# Editing a nanobody against an acyl carrier protein

The surface this nanobody covers is mostly helical, with short loops at its edges and acidic side chains scattered among hydrophobic and polar ones. It belongs to the Act minimal PKS acyl carrier protein of Amycolatopsis cihanbeyliensis. All structures and outcomes here come from a model's predictions, and none from an experiment.

Target sequence: MRTFTFADLQDALDASLGAGNAIPLYEHNLDTTYDELGVDSLTLYELVTRIQDNFAVAVTDDQVDQMTTPRRTLDTVNARLADGAETTA

Starting nanobody: QVQLVESGGGLVQAGGSLRLSCAASGNIFRLLRVGWYRQTPGSQRELVATILLSFRSSAGNTNYVDSVKGRFTISGDNAKNTVYLQMSSLKPEDTAVYYCNLYGWNSESRQLGEYWGQGTQVTVSS

Folding the sequences together gives this model.
């Protein structure tokens, strides 16, 4: 069974931010909003695009609007992976 | 398909004003980053202004090339999927084809996309 982990989220965020723009995630900031973390809206949508491609998962427009924190991102992606009748390896 | 419709270009006397508009049609859920570029014949396309739009606050982060600071203002309206460039105190050196560029979330594909307009001519007479 495929899951979307904390490490997966950090890797996707790093890739979306580009070199030299790291924003490290910790347990204590999982409920901090992306705005407060310094992740702008463009970076967030790049992150979502990357997650959908890498994990073969689709996220709805409303779900992206609700991804205001790293924890909500983890929860939403894992719920979509659990709900989907996907044919990934 | 997403299409960009540019308007507001034309001929204006030096010192005058124009307002360019760029509206996205199709299935764009959010405009995220938009910009205006300009190009004269024989030159590379030059960035004029960009804005990073926020759906949580009304304020966007703007950036301008030095030659237009204080004269041009970029703004966006996600409710209309439209971006604007207000140009004032126009100079003959502002004569160019102006292109809008946007990054937006496409609700049909559920992916970020980049789109370009076809360009609108701005001519500033001395």
């Amino acid at each position: 069974m495929r899951t979307f982990t904390f490490a997966d989220l950090q890797d996707a965020l790093d890739a979306s931010l580009g070199a030299g723009n790291a924003i490290p995630l910790y347990e204590h900031n999982l409920d901090t909003t992306y705005d407060e973390l310094g992740v702008d809206s463009l970076t967030l949508y790049e992150l979502v695009t990357r997650i959908q491609d890498n994990f073969a998962v689709a996220v709805t427009d409303d779900q992206v609007d609700q991804m205001t924190t790293p924890r909500r991102t983890l929860d939403t992606v894992n719920a979509r992976l659990a709900d989907g009748a996907e044919t990934t390896a | 398909q997403v299409q960009l419709v540019e308007s507001g270009g034309g001929l204006v006397q030096a010192g005058g004003s124009l307002r360019l508009s760029c509206a996205a049609s199709g299935n764009i859920f959010r405009l995220l980053r938009v910009g205006w570029y300009r190009q004269t014949p024989g030159s590379q396309r030059e960035l004029v202004a960009t804005i990073l739009l926020s759906f949580r606050s009304s304020a966007g982060n703007t950036n301008y090339v030095d030659s237009v600071k204080g004269r041009f203002t970029i703004s966006g309206d996600n409710a209309k999927n439209t971006v604007y460039l207000q140009m004032s105190s126009l100079k003959p050196e502002d004569t160019a084809v102006y292109y809008c560029n946007l990054y937006g979330w496409n609700s049909e594909s559920r992916q970020l996309g980049e789109y370009w307009g076809q360009g609108t001519q701005v001519t500033v007479s001395s």

Residues are numbered sequentially along each chain, without an antibody numbering scheme. Every edit is in the nanobody, and each candidate is compared with the parent sequence, the best design up to that point.

## Candidate 1: R33Y/R56H/R110I

Each edit replaces an arginine. R33 in CDR1 rests against the target's L42, R56 in CDR2 forms a salt bridge with its D35, and R110 in CDR3 makes a backbone hydrogen bond to its Q52.

Placed in the parent sequence, R33Y/R56H/R110I shifts predicted binding unfavorably and is dropped. The model cannot place this variant reliably. Removing so much positive charge opposite an acidic surface may hurt, but no single edit can be blamed.

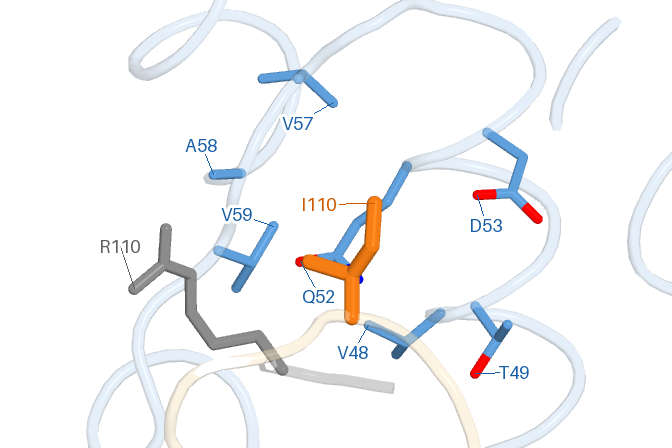
R110I, with the variant laid onto the earlier pose near the target's Q52, D53 and V59; the old side chain is gray, the new one orange and the target's residues blue. The close-ups each come from a single predicted structure, whose polar contacts are dashed; only those that persist from model to model count as bonds in the text.

## Candidate 2: R110V

This edit changes only R110, the CDR3 residue whose backbone bonds to the target's Q52.

In the R110V variant, the predicted bond with the target is weaker than in the parent sequence, which stays. Again no dependable pose emerges. Valine can in principle make the same backbone bond, so the cause may be the lost charge or a branched side chain that disturbs the loop.

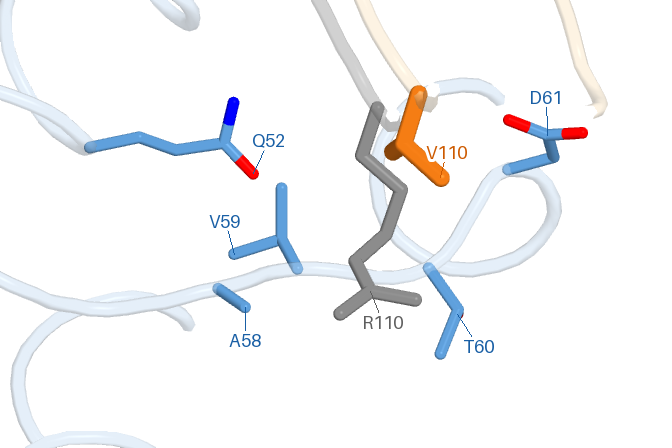
R110V beside the target's Q52, A58 and V59.

## Candidate 3: R33Y/S107N

R33 lies against the target's L42, while S107 in CDR3 only grazes its D61.

What R33Y/S107N does to predicted binding is weaken it, so neither edit is kept. The binder's position is too uncertain to read contacts from. R33Y has now appeared in two unfavorable candidates, but never alone, so it remains only a suspect.

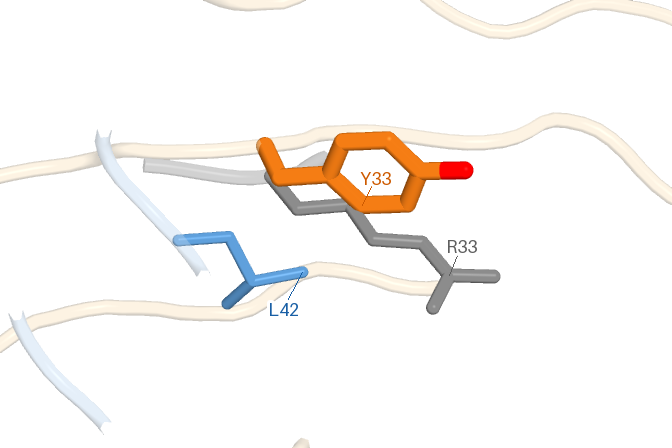
R33Y next to the target's L42.

## Candidate 4: L53F/Q111R

L53 in CDR2 makes marginal contact with the target's S41, and Q111 in CDR3 hydrogen bonds to its D53.

The modelled effect of L53F/Q111R is improved engagement, and both edits enter the parent sequence. F53 makes a backbone hydrogen bond to S41, while R111 lies along the target's T49 and forms a salt bridge with D53. Giving an aspartate a positive partner is a plausible gain, though either edit could be responsible.

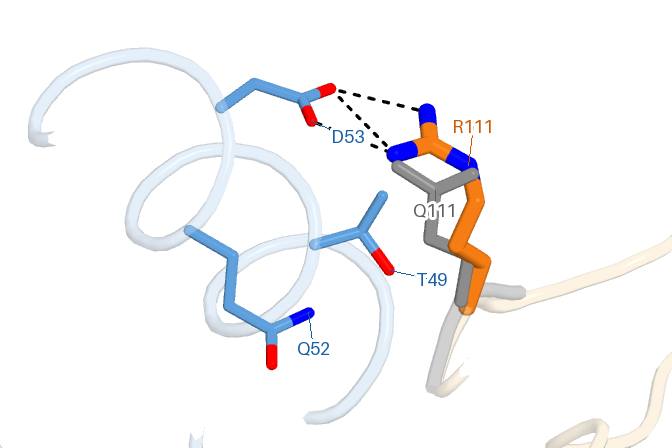
Q111R with the target's T49, Q52 and D53.

## Candidate 5: F55I

In the current parent sequence, F55 in CDR2 touches the target's L44, Y45, D65 and T68.

With F55I, the binder is predicted to hold the target more firmly, and the edit is carried forward. I55 sits against the target's S41 and Y45, and the binder's L32 loses its contact with S41. Touching more residues is not always better: a compact branched side chain may let CDR2 settle more comfortably than a ring does.

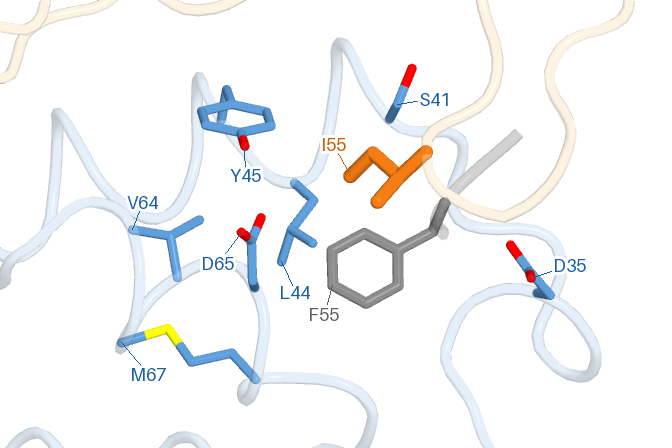
F55I among the target's S41, L44, Y45 and D65.

## Candidate 6: F29L

F29 in CDR1 leans on the target's D61.

Per the model, F29L probably impairs recognition of the target, and by a wide margin, so F29 stays. L29 still touches D61, which leaves the loss unexplained by contacts. The aromatic ring may fill space or support the shape of CDR1 in a way leucine cannot.

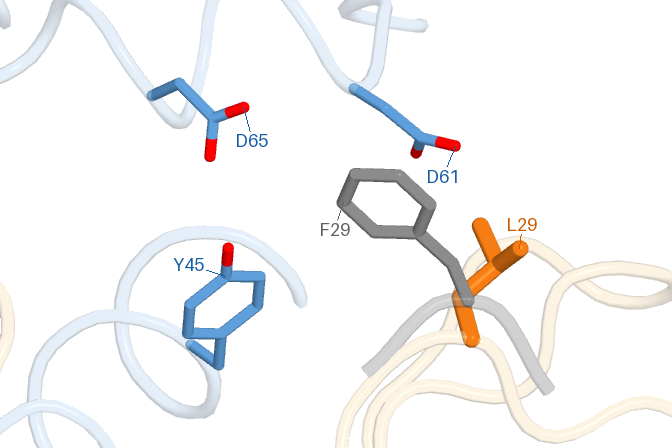
F29L near the target's Y45, D61 and D65.

## Candidate 7: F29L/I55Y

The edit at F29, which contacts the target's D61, is now paired with one at I55, which contacts its S41 and Y45.

F29L/I55Y moves predicted binding sharply for the worse and is discarded. L29 keeps the D61 contact. Y55 touches S41 and makes a backbone hydrogen bond to it, but no longer reaches Y45. F29L was very costly alone, so this shows only that tyrosine at 55 does not rescue it.

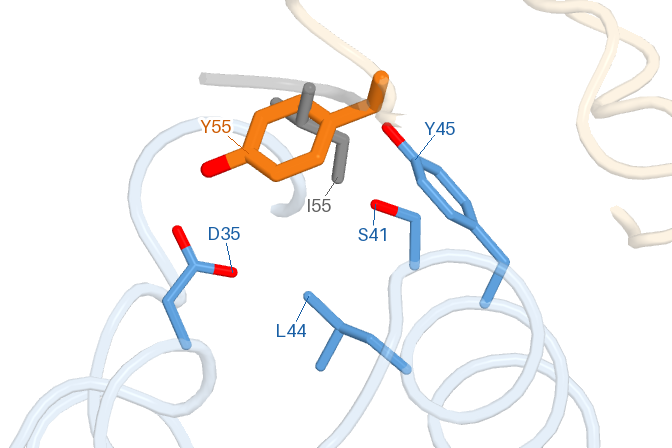
I55Y with the target's S41, L44 and Y45.

## Candidate 8: R111K

R111 runs along the target's T49 and pairs with its D53.

The R111K variant has a weaker computed bond with the target than the parent sequence, so arginine remains. K111 preserves both the packing and the salt bridge, and the binder's R110 now lies near the target's like-charged R80. These contacts do not clearly explain the drop. Arginine's broad guanidinium group may simply grip the carboxylate better than lysine's amine.

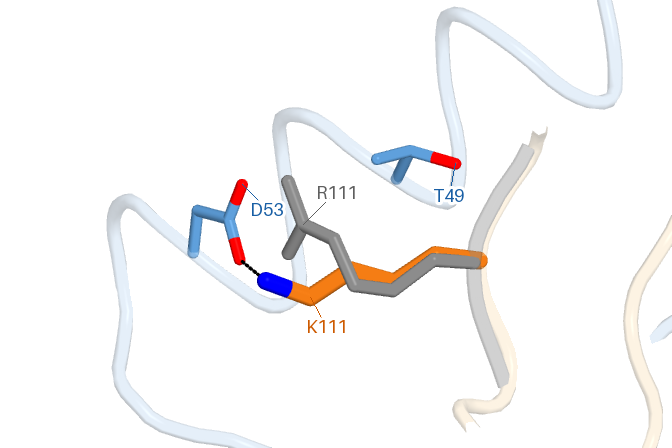
R111K beside the target's T49 and D53.

## Candidate 9: R30M/L112F

R30 in CDR1 packs against and hydrogen bonds to the target's Y45, and forms a salt bridge with its D65. L112 in CDR3 touches the target's L42 and E46, with a backbone hydrogen bond to T49.

What R30M/L112F does to modelled binding is weaken it greatly, and the pair is set aside. No trustworthy pose is found. Methionine cannot form the salt bridge and phenylalanine may crowd the helix, but the two effects cannot be separated.

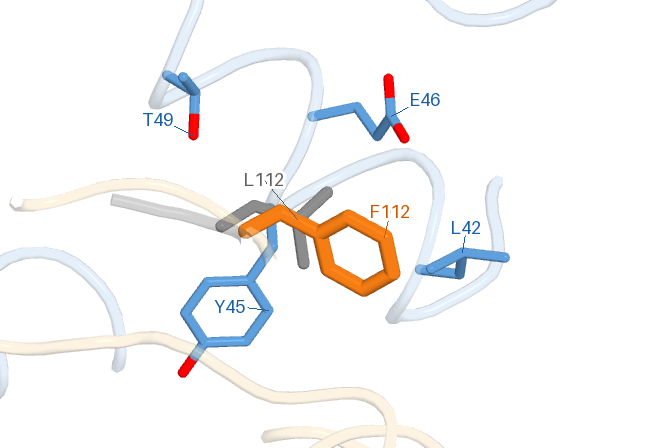
L112F facing the target's L42, Y45, E46 and T49.

## Candidate 10: L52N

L52 in CDR2 rests on the target's D40.

The predicted effect of L52N is reduced engagement, leaving the parent sequence unchanged. N52 has no consistent contact with the target. New contacts elsewhere do not compensate: the binder's L32 touches the target's S41, the backbone of I55 bonds to S41, and R110 bonds to the backbone of the target's V59. Position 52 appears to prefer nonpolar packing, even beside an aspartate.

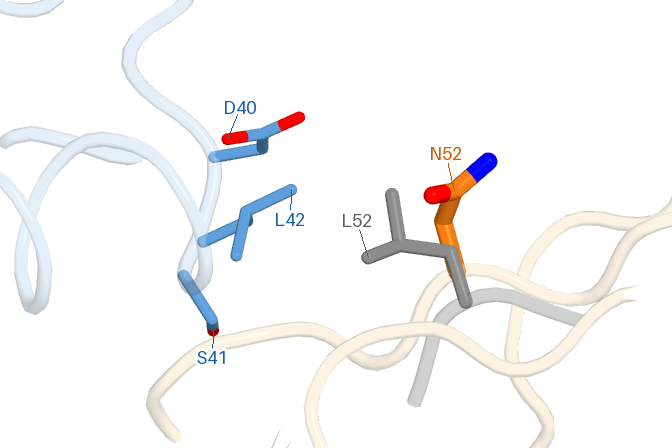
L52N near the target's D40, S41 and L42.

## Candidate 11: L32S/L52V/S54K

L32 in CDR1 sits against the target's L42 and Y45. In CDR2, L52 touches the target's D40 and S54 brushes its S41.

With L32S/L52V/S54K, the binder is expected to grip the target more firmly, and all three edits join the parent sequence. S32 keeps the L42 and Y45 contacts, touches S41 and makes a backbone hydrogen bond to it. V52 stays on D40, while K54 only skims the target's D35 and S41.

Nearby, the binder's F53 gains a backbone-to-backbone bond with S41, and I55 gains contact with the target's Y34 and a backbone bond to D35. R30 gives up its hydrogen bond to Y45. Smaller side chains at 32 and 52 may let the loops approach more closely, though no edit is tested alone.

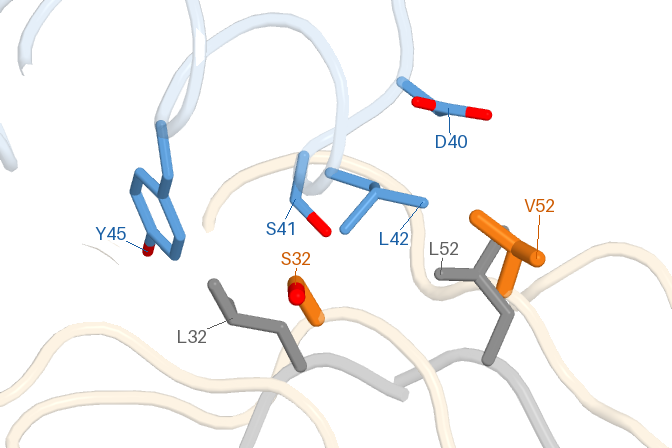
L32S and L52V around the target's D40, S41, L42 and Y45.

## Candidate 12: F29I/W105T

F29 now contacts the target's D61 and D65. W105 in CDR3 lies across its Y45, V48 and V64 and hydrogen bonds to D61.

According to the model, F29I/W105T probably impairs recognition severely, and neither edit is retained. I29 touches only D61, and T105 scarcely reaches Y45. The binder's S32 and F53 each lose a backbone bond to the target's S41, and S32 leaves Y45, although its side chain now bonds to S41 and R30 regains its bond to Y45. Threonine probably leaves a hydrophobic patch uncovered, but losing the ring at 29 could also account for much of the damage.

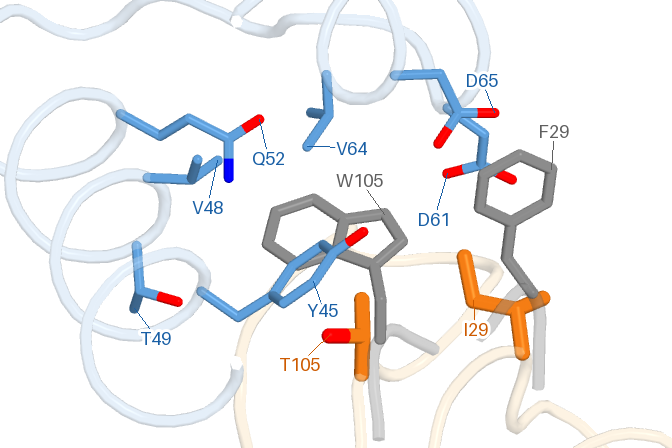
W105T and F29I with the target's Y45, V48, D61, V64 and D65.

## Candidate 13: R30Y

R30 lies against the target's Y45 and forms a salt bridge with its D65.

Introduced into the parent sequence, R30Y shifts computed binding unfavorably and is not adopted. Y30 still touches Y45, but the salt bridge is gone. The binder's S32 and F53 again lose backbone bonds to the target's S41, and S32 slips off Y45 while bonding to S41 through its side chain. Packing alone seems a poor substitute for the charge pair.

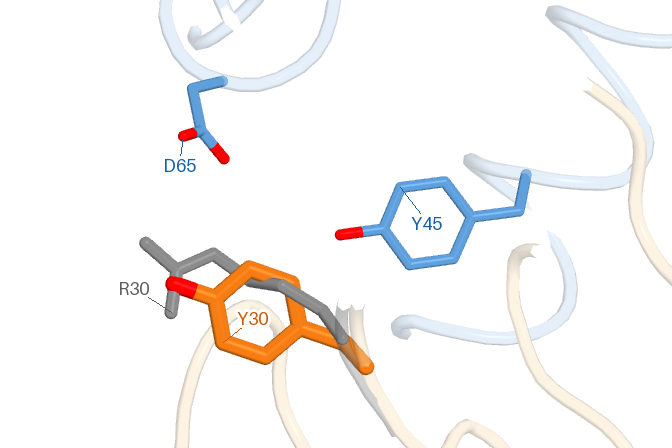
R30Y beside the target's Y45 and D65.

## Candidate 14: R56I

R56, which began paired with the target's D35, now merely rests against its D65.

In the R56I variant, the predicted bond is about as strong as in the parent sequence, which is retained. I56 touches the target's T33, D35 and T68. The backbones of I56 and the binder's S57 bond to D35, and I55 reaches the target's V39. With no salt bridge left to lose, this position seems able to trade one set of contacts for another.

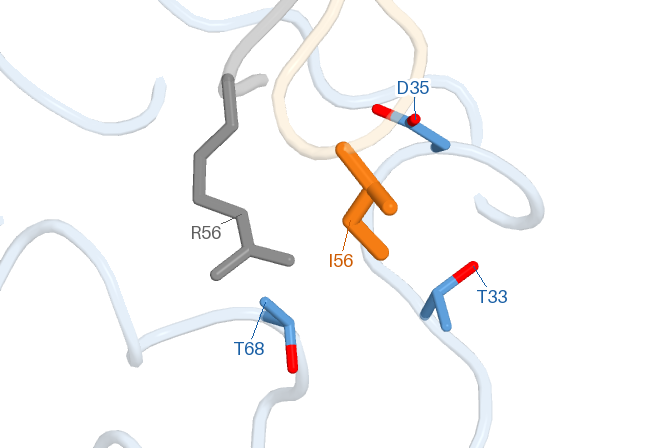
R56I near the target's T33, D35 and T68, with the old binder laid onto the new pose.

## Candidate 15: R30G/S32Y

Both edits are in CDR1. R30 engages the target's Y45 and D65, while S32 touches its S41, L42 and Y45 and makes a backbone bond to S41.

What R30G/S32Y does to predicted binding is weaken it markedly, so it is left behind. G30 makes no stable contact, Y32 keeps the serine's contacts, and the binder's R56 gains a bond to the backbone of D65. Losing the arginine is the visible cost, consistent with R30Y, though tyrosine's bulk may contribute.

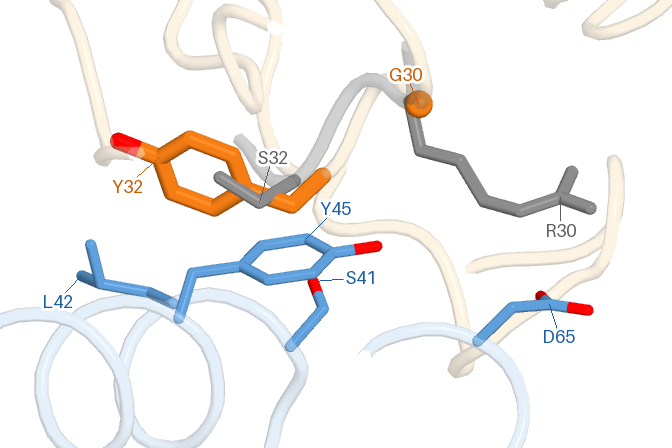
S32Y and R30G with the target's S41, L42, Y45 and D65.

## Candidate 16: S32D

This edit changes only S32, which nestles against the target's S41, L42 and Y45 with its backbone bonded to S41.

The modelled effect of S32D is greatly reduced engagement, and serine stays. D32 keeps the packing but bonds to S41 through its side chain. The binder's F53 and I55 lose backbone bonds to the target's S41 and D35, respectively, and W105 loses contact with its V64. I55 reaches the target's V39 and R56 bonds to the backbone of D65, without making up the loss. A carboxylate tucked against an already acidic surface is probably costly, and appears to unsettle CDR2.

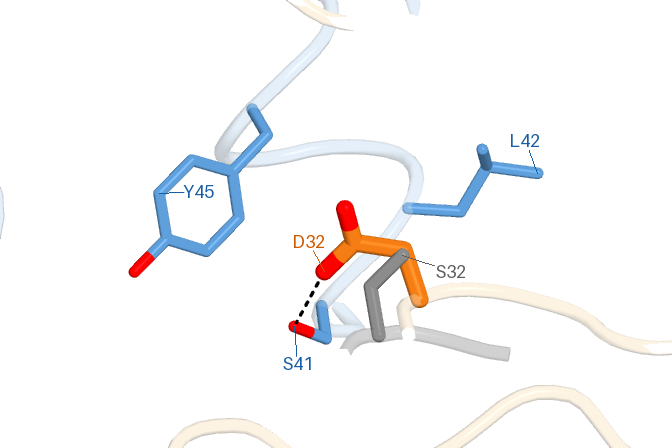
S32D against the target's S41, L42 and Y45.

## The best design

Candidate 11 is the best overall, differing from the start by L32S/L52V/L53F/S54K/F55I/Q111R. Its predicted binding is far better than the starting nanobody's, although confidence in the modelled interface is only moderate.

Final sequence: QVQLVESGGGLVQAGGSLRLSCAASGNIFRLSRVGWYRQTPGSQRELVATIVFKIRSSAGNTNYVDSVKGRFTISGDNAKNTVYLQMSSLKPEDTAVYYCNLYGWNSESRRLGEYWGQGTQVTVSS

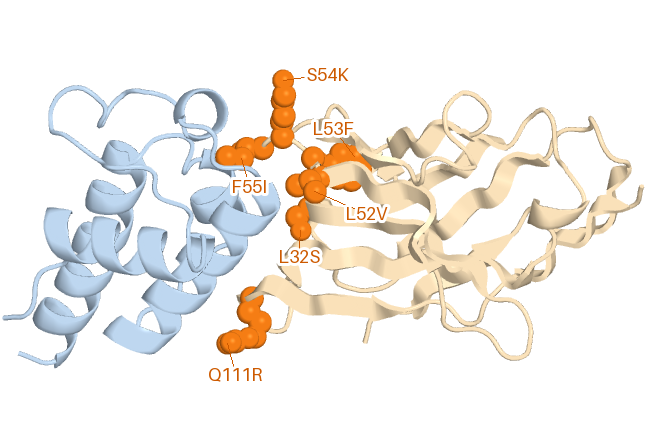
The whole final complex, with the target in pale blue, the binder in pale orange and the side chains that differ from the start as orange spheres.

## What this target wants from a binder

The predictions favor a close fit around the target's D40, S41, L42 and Y45. In the binder, that means a small neutral residue at 32, a nonpolar one at 52 and isoleucine over phenylalanine at 55, with the backbones of 32 and 53 bonding to S41. Large rings are favored elsewhere: F29 beside the target's D61 and D65, and probably W105 across its Y45, V48 and V64. The binder's R33, Y103 and L112 also cover L42, though their individual importance is untested.

At the acidic edges, the predictions favor arginine at 30 for the target's D65 and at 111 for its D53, while position 56 tolerates isoleucine. They argue against aspartate at 32, asparagine at 52, leucine at 29, valine at 110, lysine at 111 and any loss of the charge at 30.